The target is an SRPBCC family protein from Pseudomonadota, possibly a single domain of it.

Target sequence: MRLHKVTVTREAVIPGAPADVFAFIAAEDVLPKVLTGYLVLPAVVRTSGNTGPWDVPGSARVVHLADGTTAREQVTEFSPPDRFAYKVWDFGNPILKRLASEARGEWTFVAAPGGTRVTWTYTFIAKNGVAAIPLSGIAQVLWRGYMDVCLENSVRLMTPTSTTARALAKL

Starting binder: ERERRERRREFAEEFLKMFREAIKIIVEIDKEEGGDDYDEEDDEEFRREQKKAEEAMMEEFLFNNR

Co-folded model of the target and the binder:
């Protein structure tokens, strides 16, 4: 009611059983491997300042981006192999800082042909109803692609090396 | 084709006009609420980032990731 939510949802089938795909996505060191940038949206280069284990709800950290900005992140749910959720705030990016008070991420994992169907929902909480307008544009036009790059990287990293598999099959 | 691309550009330009108008309102609200605490240097950085975002969105509208 008082919250002005701007939501983007993306899906992909990532090779692997749900427990393995969950472990990959929720790994403490995953972000620089999969958030490699999209247009003006910067890559994640590292994280720091963990207040606890990343598999414990309440644990927080600082995310460092390639443009020199940061954001804070906290695990809000860790339920392997089904659901992983988090929140992000204190955006260093000048646009997000002005438009959003926080964001919330949710991953769900369901077995599917070819691996695990992941559903990634990213919700910005706009500072007010007017801010939701430009934030919706950014989310649907830019953030959507940023998420797709992440999912594409995740599929690639979880796919067995085709050259090795092909070589073994020919023996 | 050129005509299809021109329609996309017209749509994108109207979208970005609304985007800029909404941003202007947000900046005015921040100035009124911030008073003496309002940082003009943050405005300059914000405008640079706004321009980058607009250019990225325009490119996305025209090419649609193909």
């Amino acid at each position: 009611m008082r919250l002005h939510k701007v939501t983007v949802t993306r899906e992909a089938v990532i090779p692997g059983a749900p427990a393995d795909v969950f472990a990959f996505i929720a790994a403490e060191d995953v972000l620089p491997k999969v958030l490699t940038g999209y247009l003006v949206l910067p890559a994640v280069v590292r994280t720091s300042g963990n207040t606890g284990p990343w598999d414990v709800p309440g644990s927080a950290r600082v995310v460092h981006l390639a443009d020199g900005t940061t954001a804070r992140e906290q695990v809000t749910e860790f339920s392997p192999p089904d659901r992983f959720a988090y929140k992000v705030w204190d955006f260093g990016n000048p646009i997000l800082k002005r438009l959003a008070s926080e964001a919330r991420g949710e991953w769900t994992f369901v077995a599917a042909p070819g691996g695990t169907r992941v559903t990634w929902t990213y919700t910005f909480i706009a500072k007010n109803g007017v801010a939701a307008i430009p934030l919706s544009g950014i989310a649907q036009v830019l953030w959507r692609g940023y998420m797709d790059v992440c999912l594409e990287n995740s599929v690639r990293l979880m796919t067995p090396t085709s050259t090795t598999a092909r070589a073994l099959a020919k023996l | 084709e050129r005509e299809r691309r021109e329609r996309r550009r017209e749509f994108a330009e109207e979208f970005l006009k609304m985007f800029r108008e909404a941003i202007k309102i947000i900046v005015e609200i921040d100035k009124e609420e911030g008073g003496d605490d309002y940082d003009e240097e943050d405005d300059e950085e914000f405008r640079r980032e706004q321009k980058k975002a607009e250019e990225a969105m325009m490119e996305e509208f025209l090419f649609n990731n193909r």

Every structure and outcome here is computed, and none has been tested in the lab.

The site is mostly helical. It includes a largely nonpolar stretch of the target from V130 to L142, a neighboring patch around P94, I95 and R98, and a loop carrying Y38, L39 and V40. The binder's first helix lays F15, F19, A22, I23, I25 and I26 along target residues V130 to I138. Its second helix meets P94 and I95 near one end, and the loop, V141 and L142 near the other. Binder D30 and D43 form salt bridges with target R98, and the binder's own Y38 hydrogen-bonds to it.

All swaps are in the binder. Each mutant is built on the running best and compared with it, beginning with the starting design.

Q: Is V27I with E49D beneficial, detrimental or neutral?

A: Detrimental, with a large predicted loss. Position 27, in the first helix, only grazes target R98 as either residue. In the second helix, D49 still rests on target P94 and I95, while binder Y38 loses its hydrogen bond to R98. These small shifts hardly explain the drop, though aspartate's weaker preference for helices may contribute.

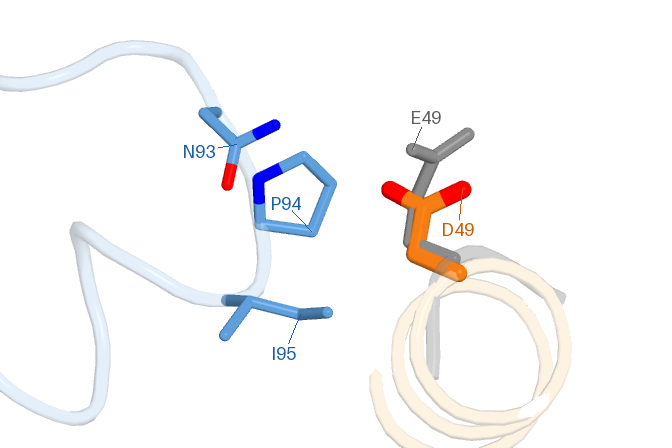
E49D beside target N93, P94 and I95, with the old side chain gray, the new one orange and target residues blue. These views use one predicted model apiece and draw its polar contacts as dashes; the text follows the consensus of the predictions, so the two can differ.

Q: If I introduce A56P and N65I, does binding go down?

A: Yes, predicted binding drops steeply, and the mutant has no reliable placement. A56 had nestled against target L39, V40 and L142, while N65, in the binder's tail, only brushed target Y38. Proline cannot donate a backbone hydrogen bond, so disruption of the second helix is the likelier cause.

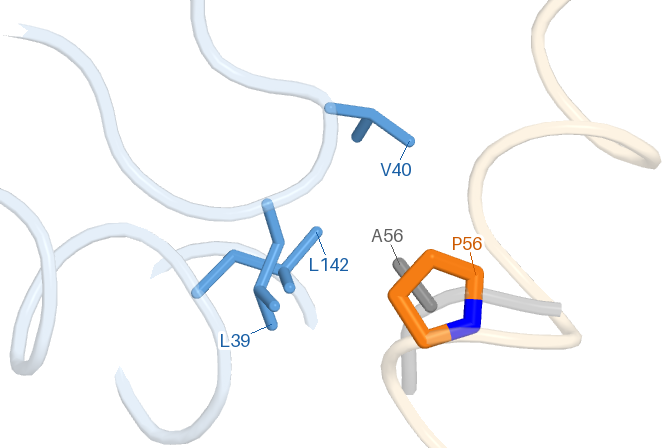
A56P with target L39, V40 and L142.

Q: What happens to binding with F15N and F19L?

A: Predicted binding decreases greatly, and the complex becomes uncertain. In the first helix, F15 had lain over target G137, and F19 over P134 and I138. A polar asparagine and a smaller leucine probably cover this nonpolar surface poorly, though their effects cannot be separated.

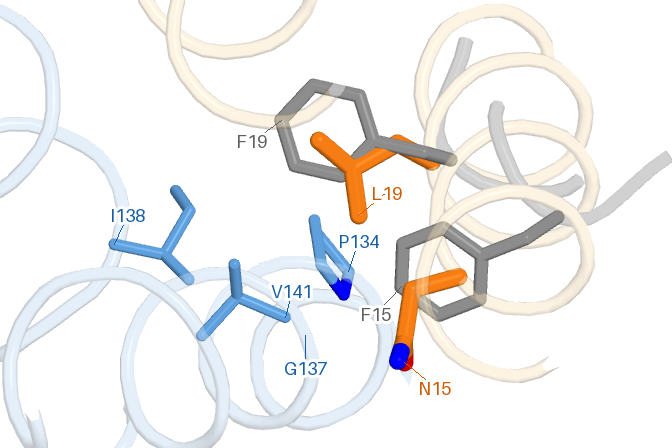
F15N and F19L with target P134, G137, I138 and V141.

Q: Which label fits D36P with D43E: beneficial, detrimental or neutral?

A: Neutral in the prediction, so neither is kept. Position 36, in the loop between the binder's helices, makes no lasting target contact before or after. E43 keeps the negative charge and the salt bridge to target R98. Binder I26 slips off target P134 and binder Y38 loses its hydrogen bond, apparently at little net cost.

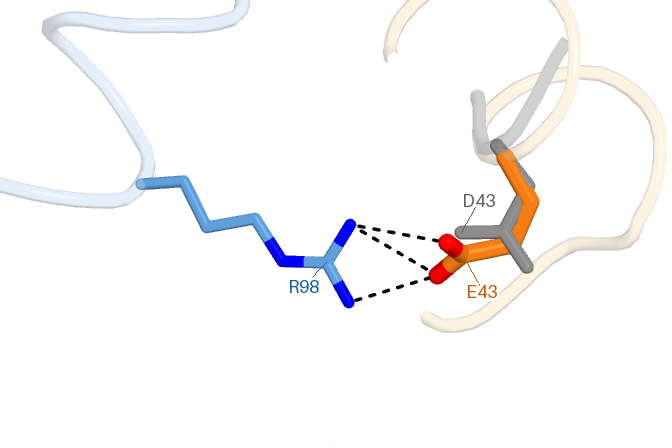
D43E with target R98.

Q: Do D43W and K52W lower binding?

A: Yes, the modelled drop is large. In the second helix, W43 gives up the salt bridge and merely skims target R98. W52 touches target V40 as lightly as lysine did. Two charges are thus traded for bulky rings that find little to pack against, which plausibly accounts for the loss.

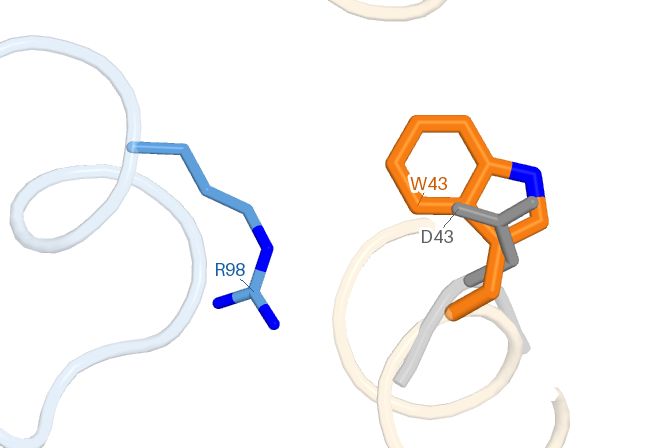
D43W with target R98.

Q: Suppose I introduce E45W and E49F. What happens to binding?

A: It is predicted to fall sharply, with no dependable binding arrangement. Both glutamates had rested on target P94, and E49 on I95 too. Their flexible chains can touch this patch while leaving the charge in water, whereas rigid aromatic rings may crowd it.

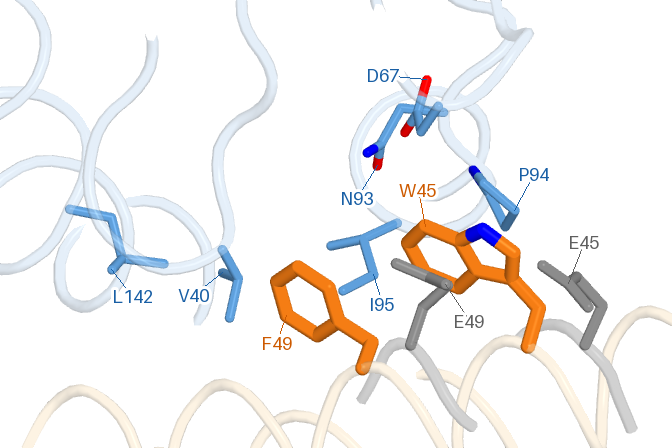
E45W and E49F near target N93, P94 and I95.

Q: Would you call F46Q with A53T beneficial, detrimental or neutral?

A: Strongly detrimental by prediction, and the binder's position is left in doubt. F46 had spanned target P94, I95 and R98, while A53, further along the second helix, barely reached V40 and L142. Losing the well-packed ring is the more obvious suspect, although a polar threonine may also suit its nonpolar surroundings poorly.

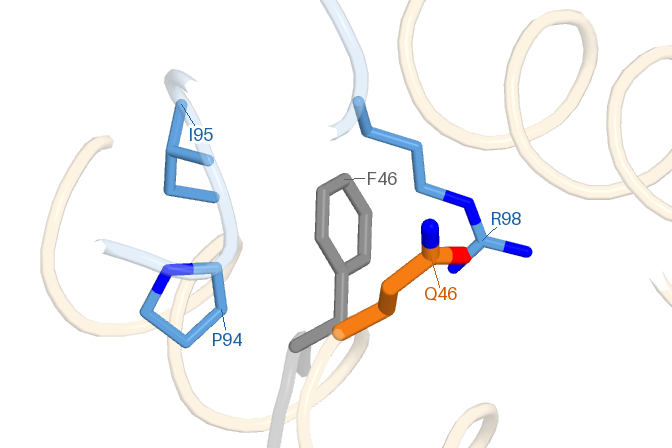
F46Q, laid onto the earlier design's pose, with target P94, I95 and R98.

Q: If I make I23L and I29Q, does binding go down?

A: No, predicted binding goes up, and this mutant becomes the running best. L23 keeps isoleucine's contact with target P134 and also reaches L99. Binder I26 shifts from P134 to L99 as well. I29 had no steady partner, but Q29 hydrogen-bonds to target N128. Leucine's different branching and the new polar contact could both help anchor the first helix.

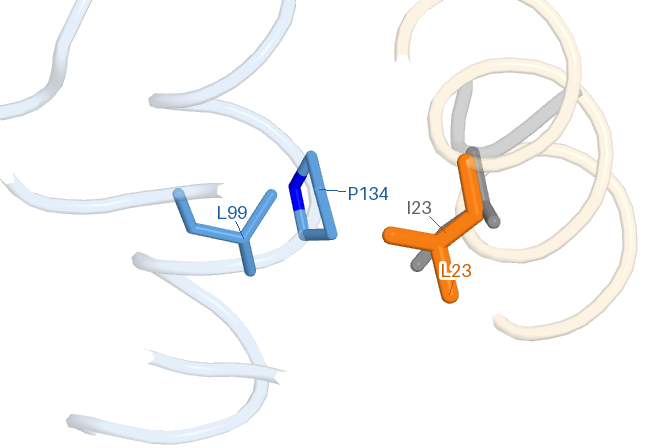
I23L with target L99 and P134.

Q: How does binding respond to V27E and E49S?

A: Computed binding decreases. E27, like valine, hardly touches target R98 and forms no salt bridge. S49 still meets target P94 and I95, but binder F46 loses contact with P94. As with aspartate, a shorter side chain at 49 may support this patch less well, though position 27 changes both times too.

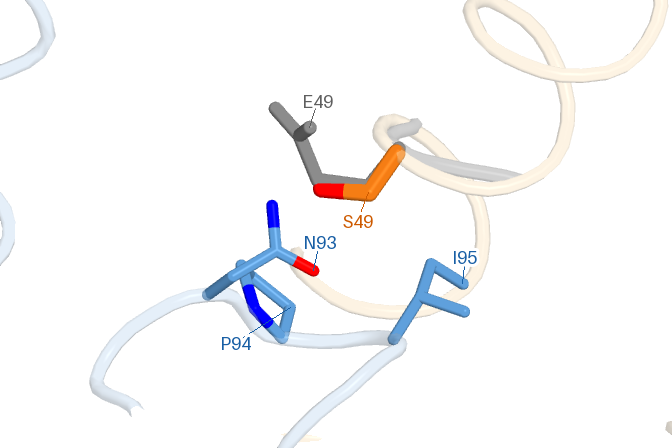
E49S with target N93, P94 and I95.

Q: Are E45P and E60P together beneficial, detrimental or neutral?

A: Detrimental, as modelled. P45 stays on target P94, but P60 loses glutamate's hydrogen bond to target Y38 and its packing on L39 and V141. Binder A56 leaves target L142 and F61 leaves V141, suggesting that proline distorts this end of the second helix. A new hydrogen bond from binder E49 to target N93 is not enough to compensate.

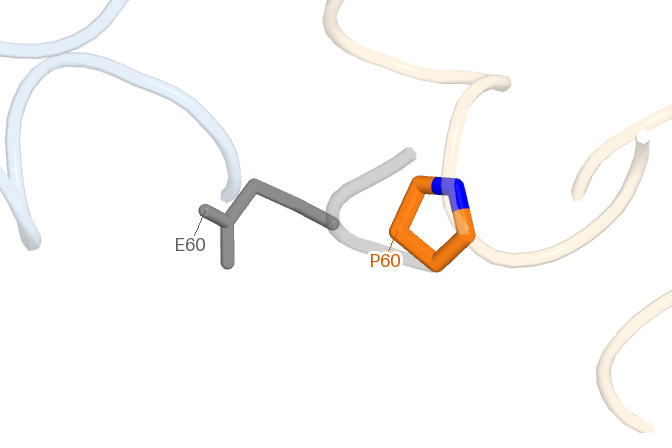
E60P, with the old binder laid onto the new pose and no target residue close enough to draw.

Q: Does binding go down with F15G and D30E?

A: Yes, it is expected to drop. G15 has no side chain to cover target G137. E30 keeps the salt bridge to target R98 and adds packing there. However, binder I26, Q29 and Y38 lose their links to target L99, N128 and R98, respectively. Glycine may loosen the first helix, or the longer acid may nudge it aside.

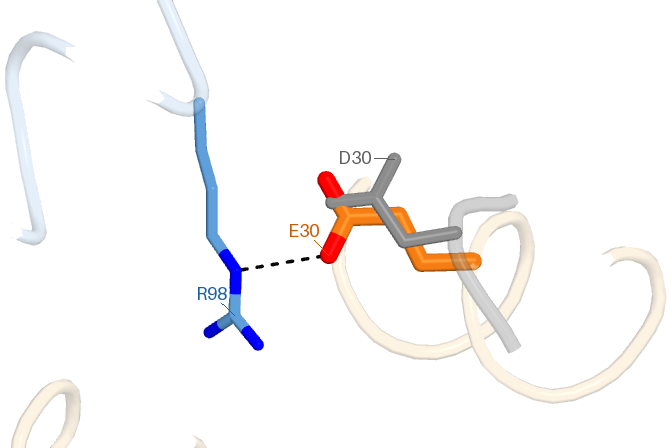
D30E with target R98.

Q: I introduce I25N and A56G. What happens to binding?

A: Predicted binding decreases. N25 gives up isoleucine's hold on target V130, and G56 barely meets L39, V40 and L142. Binder A22 also leaves target I133, and Q29 loses its hydrogen bond. Binder F15 gains target V141 and E49 bonds to N93, but E49 also nears the like-charged target D67. Stripping nonpolar surface from both helices probably outweighs the gains.

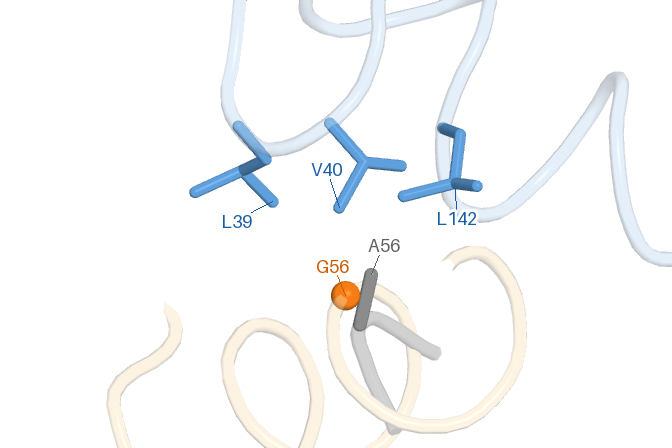
A56G with target L39, V40 and L142.

Q: Choose one label for M18R with D30I: beneficial, detrimental or neutral.

A: Beneficial in the prediction, making this the running best. M18 had only grazed target I133, and R18 has no steady target contact. I30 replaces a salt bridge with packing on target R98, and binder Y38 likewise switches from hydrogen bonding to packing. Binder D43 loses its bridge too, and F46 leaves target P94. Meanwhile, binder F15 reaches target V141 and R66 forms a salt bridge with E152. Arginine has a long hydrocarbon stem, so R98 may be served well by nonpolar neighbors, although neither swap is tested alone.

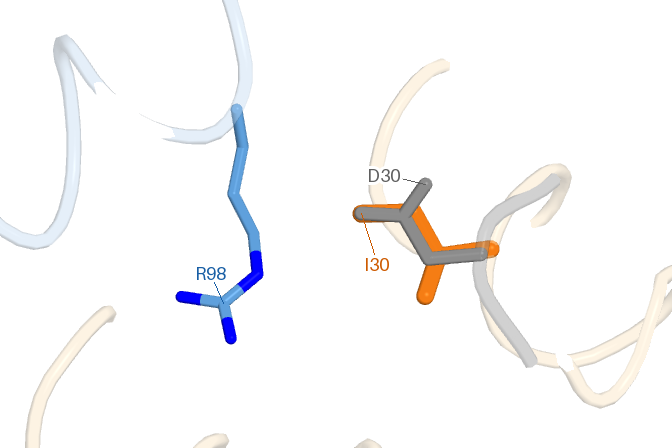
D30I with target R98.

Q: If I add E45Q and M57F, does binding go down?

A: Yes, predicted binding plunges, and no convincing complex emerges. E45 had lain on target P94, and M57 against V141 and L142. Glutamine preserves glutamate's shape, so the stiff ring replacing a pliable methionine seems the likelier problem, though the lost charge could matter.

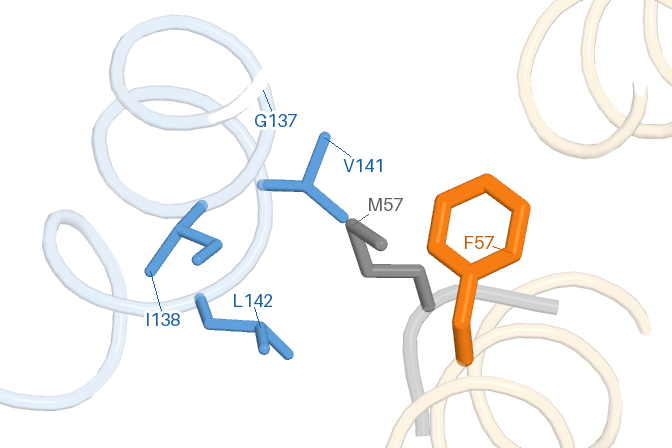
M57F, laid onto the earlier design's pose, with target G137, I138, V141 and L142.

Q: What do A53I and E60A do to binding?

A: Predicted binding increases, and both swaps enter the running best. Alanine at 53 had barely reached the target, whereas I53 packs on I95 and I138, apparently filling a nonpolar gap between the two patches. A60 gives up the hydrogen bond to target Y38 and only brushes Y38, L39 and V141. Binder E49 gains packing and a hydrogen bond at target N93, and M57 reaches G137. The lost bond is evidently affordable here, which supports blaming the earlier proline mutant on its backbone.

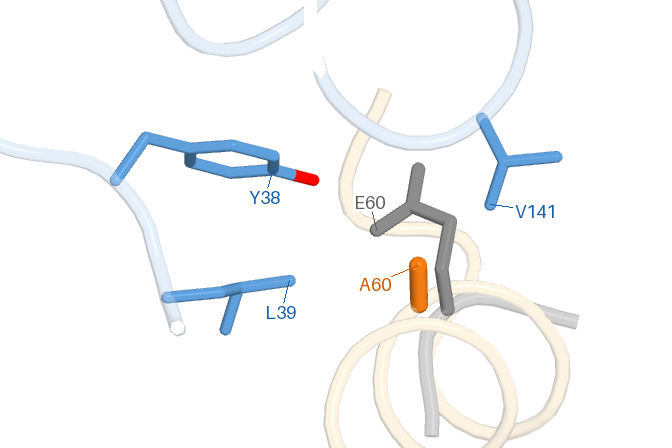
E60A with target Y38, L39 and V141.

Q: Is F15V with I26V beneficial, detrimental or neutral?

A: Neutral as computed, so the running best stands. V26 retains isoleucine's contacts with target L99, V130 and A131. V15 loses the ring's contacts with G137 and V141, while binder M57 leaves target I138 and R66 loses a backbone hydrogen bond to R144. The contacts alone do not explain why this costs so little. F15 seems dispensable in this design, so the earlier losses with asparagine and glycine may reflect their poor helix formation or the accompanying swaps.

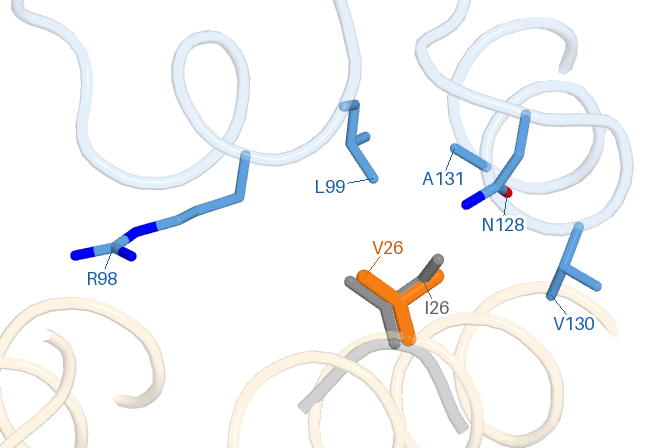
I26V with target L99, V130 and A131.

The best design overall carries M18R, I23L, I29Q, D30I, A53I and E60A. It is predicted to bind far better than the start, with a confidently modelled interface.

Final binder: ERERRERRREFAEEFLKRFREALKIIVEQIKEEGGDDYDEEDDEEFRREQKKIEEAMMEAFLFNNR

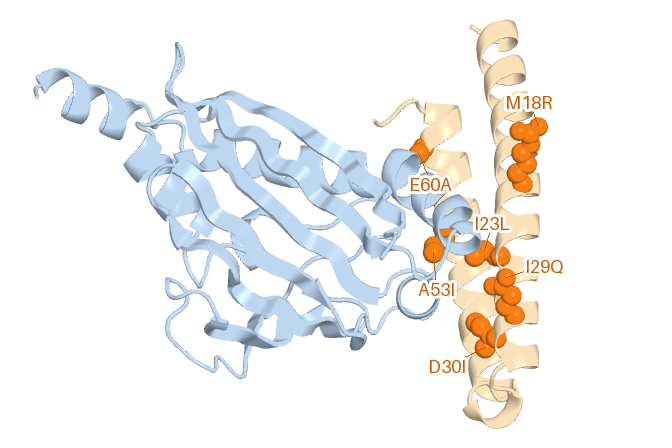
The final complex, with the target pale blue, the binder pale orange and side chains that differ from the start as orange spheres.

For this target, the predictions favor two intact helices presenting well-fitted nonpolar side chains, although paired swaps leave each individual preference an inference. On the first helix, F19, A22, L23, I25 and I26 cover target L99 and the stretch from V130 to I138. Valine appears tolerable at 15 and 26. Binder I30, Y38 and F46 pack around target R98, which does not seem to require a salt bridge.

On the second helix, the favored pattern is glutamate at 45 and 49 beside target P94, isoleucine at 53 between I95 and I138, a compact alanine at 56 against L39, V40 and L142, and flexible methionine at 57. Binder F61 covers target V141, and R66 supplies a positive charge near E152.

The predictions argue against proline or glycine within the helices, polar replacements at 25 and 46, shorter side chains at 49, and aromatic rings added at 43, 45, 49, 52 or 57.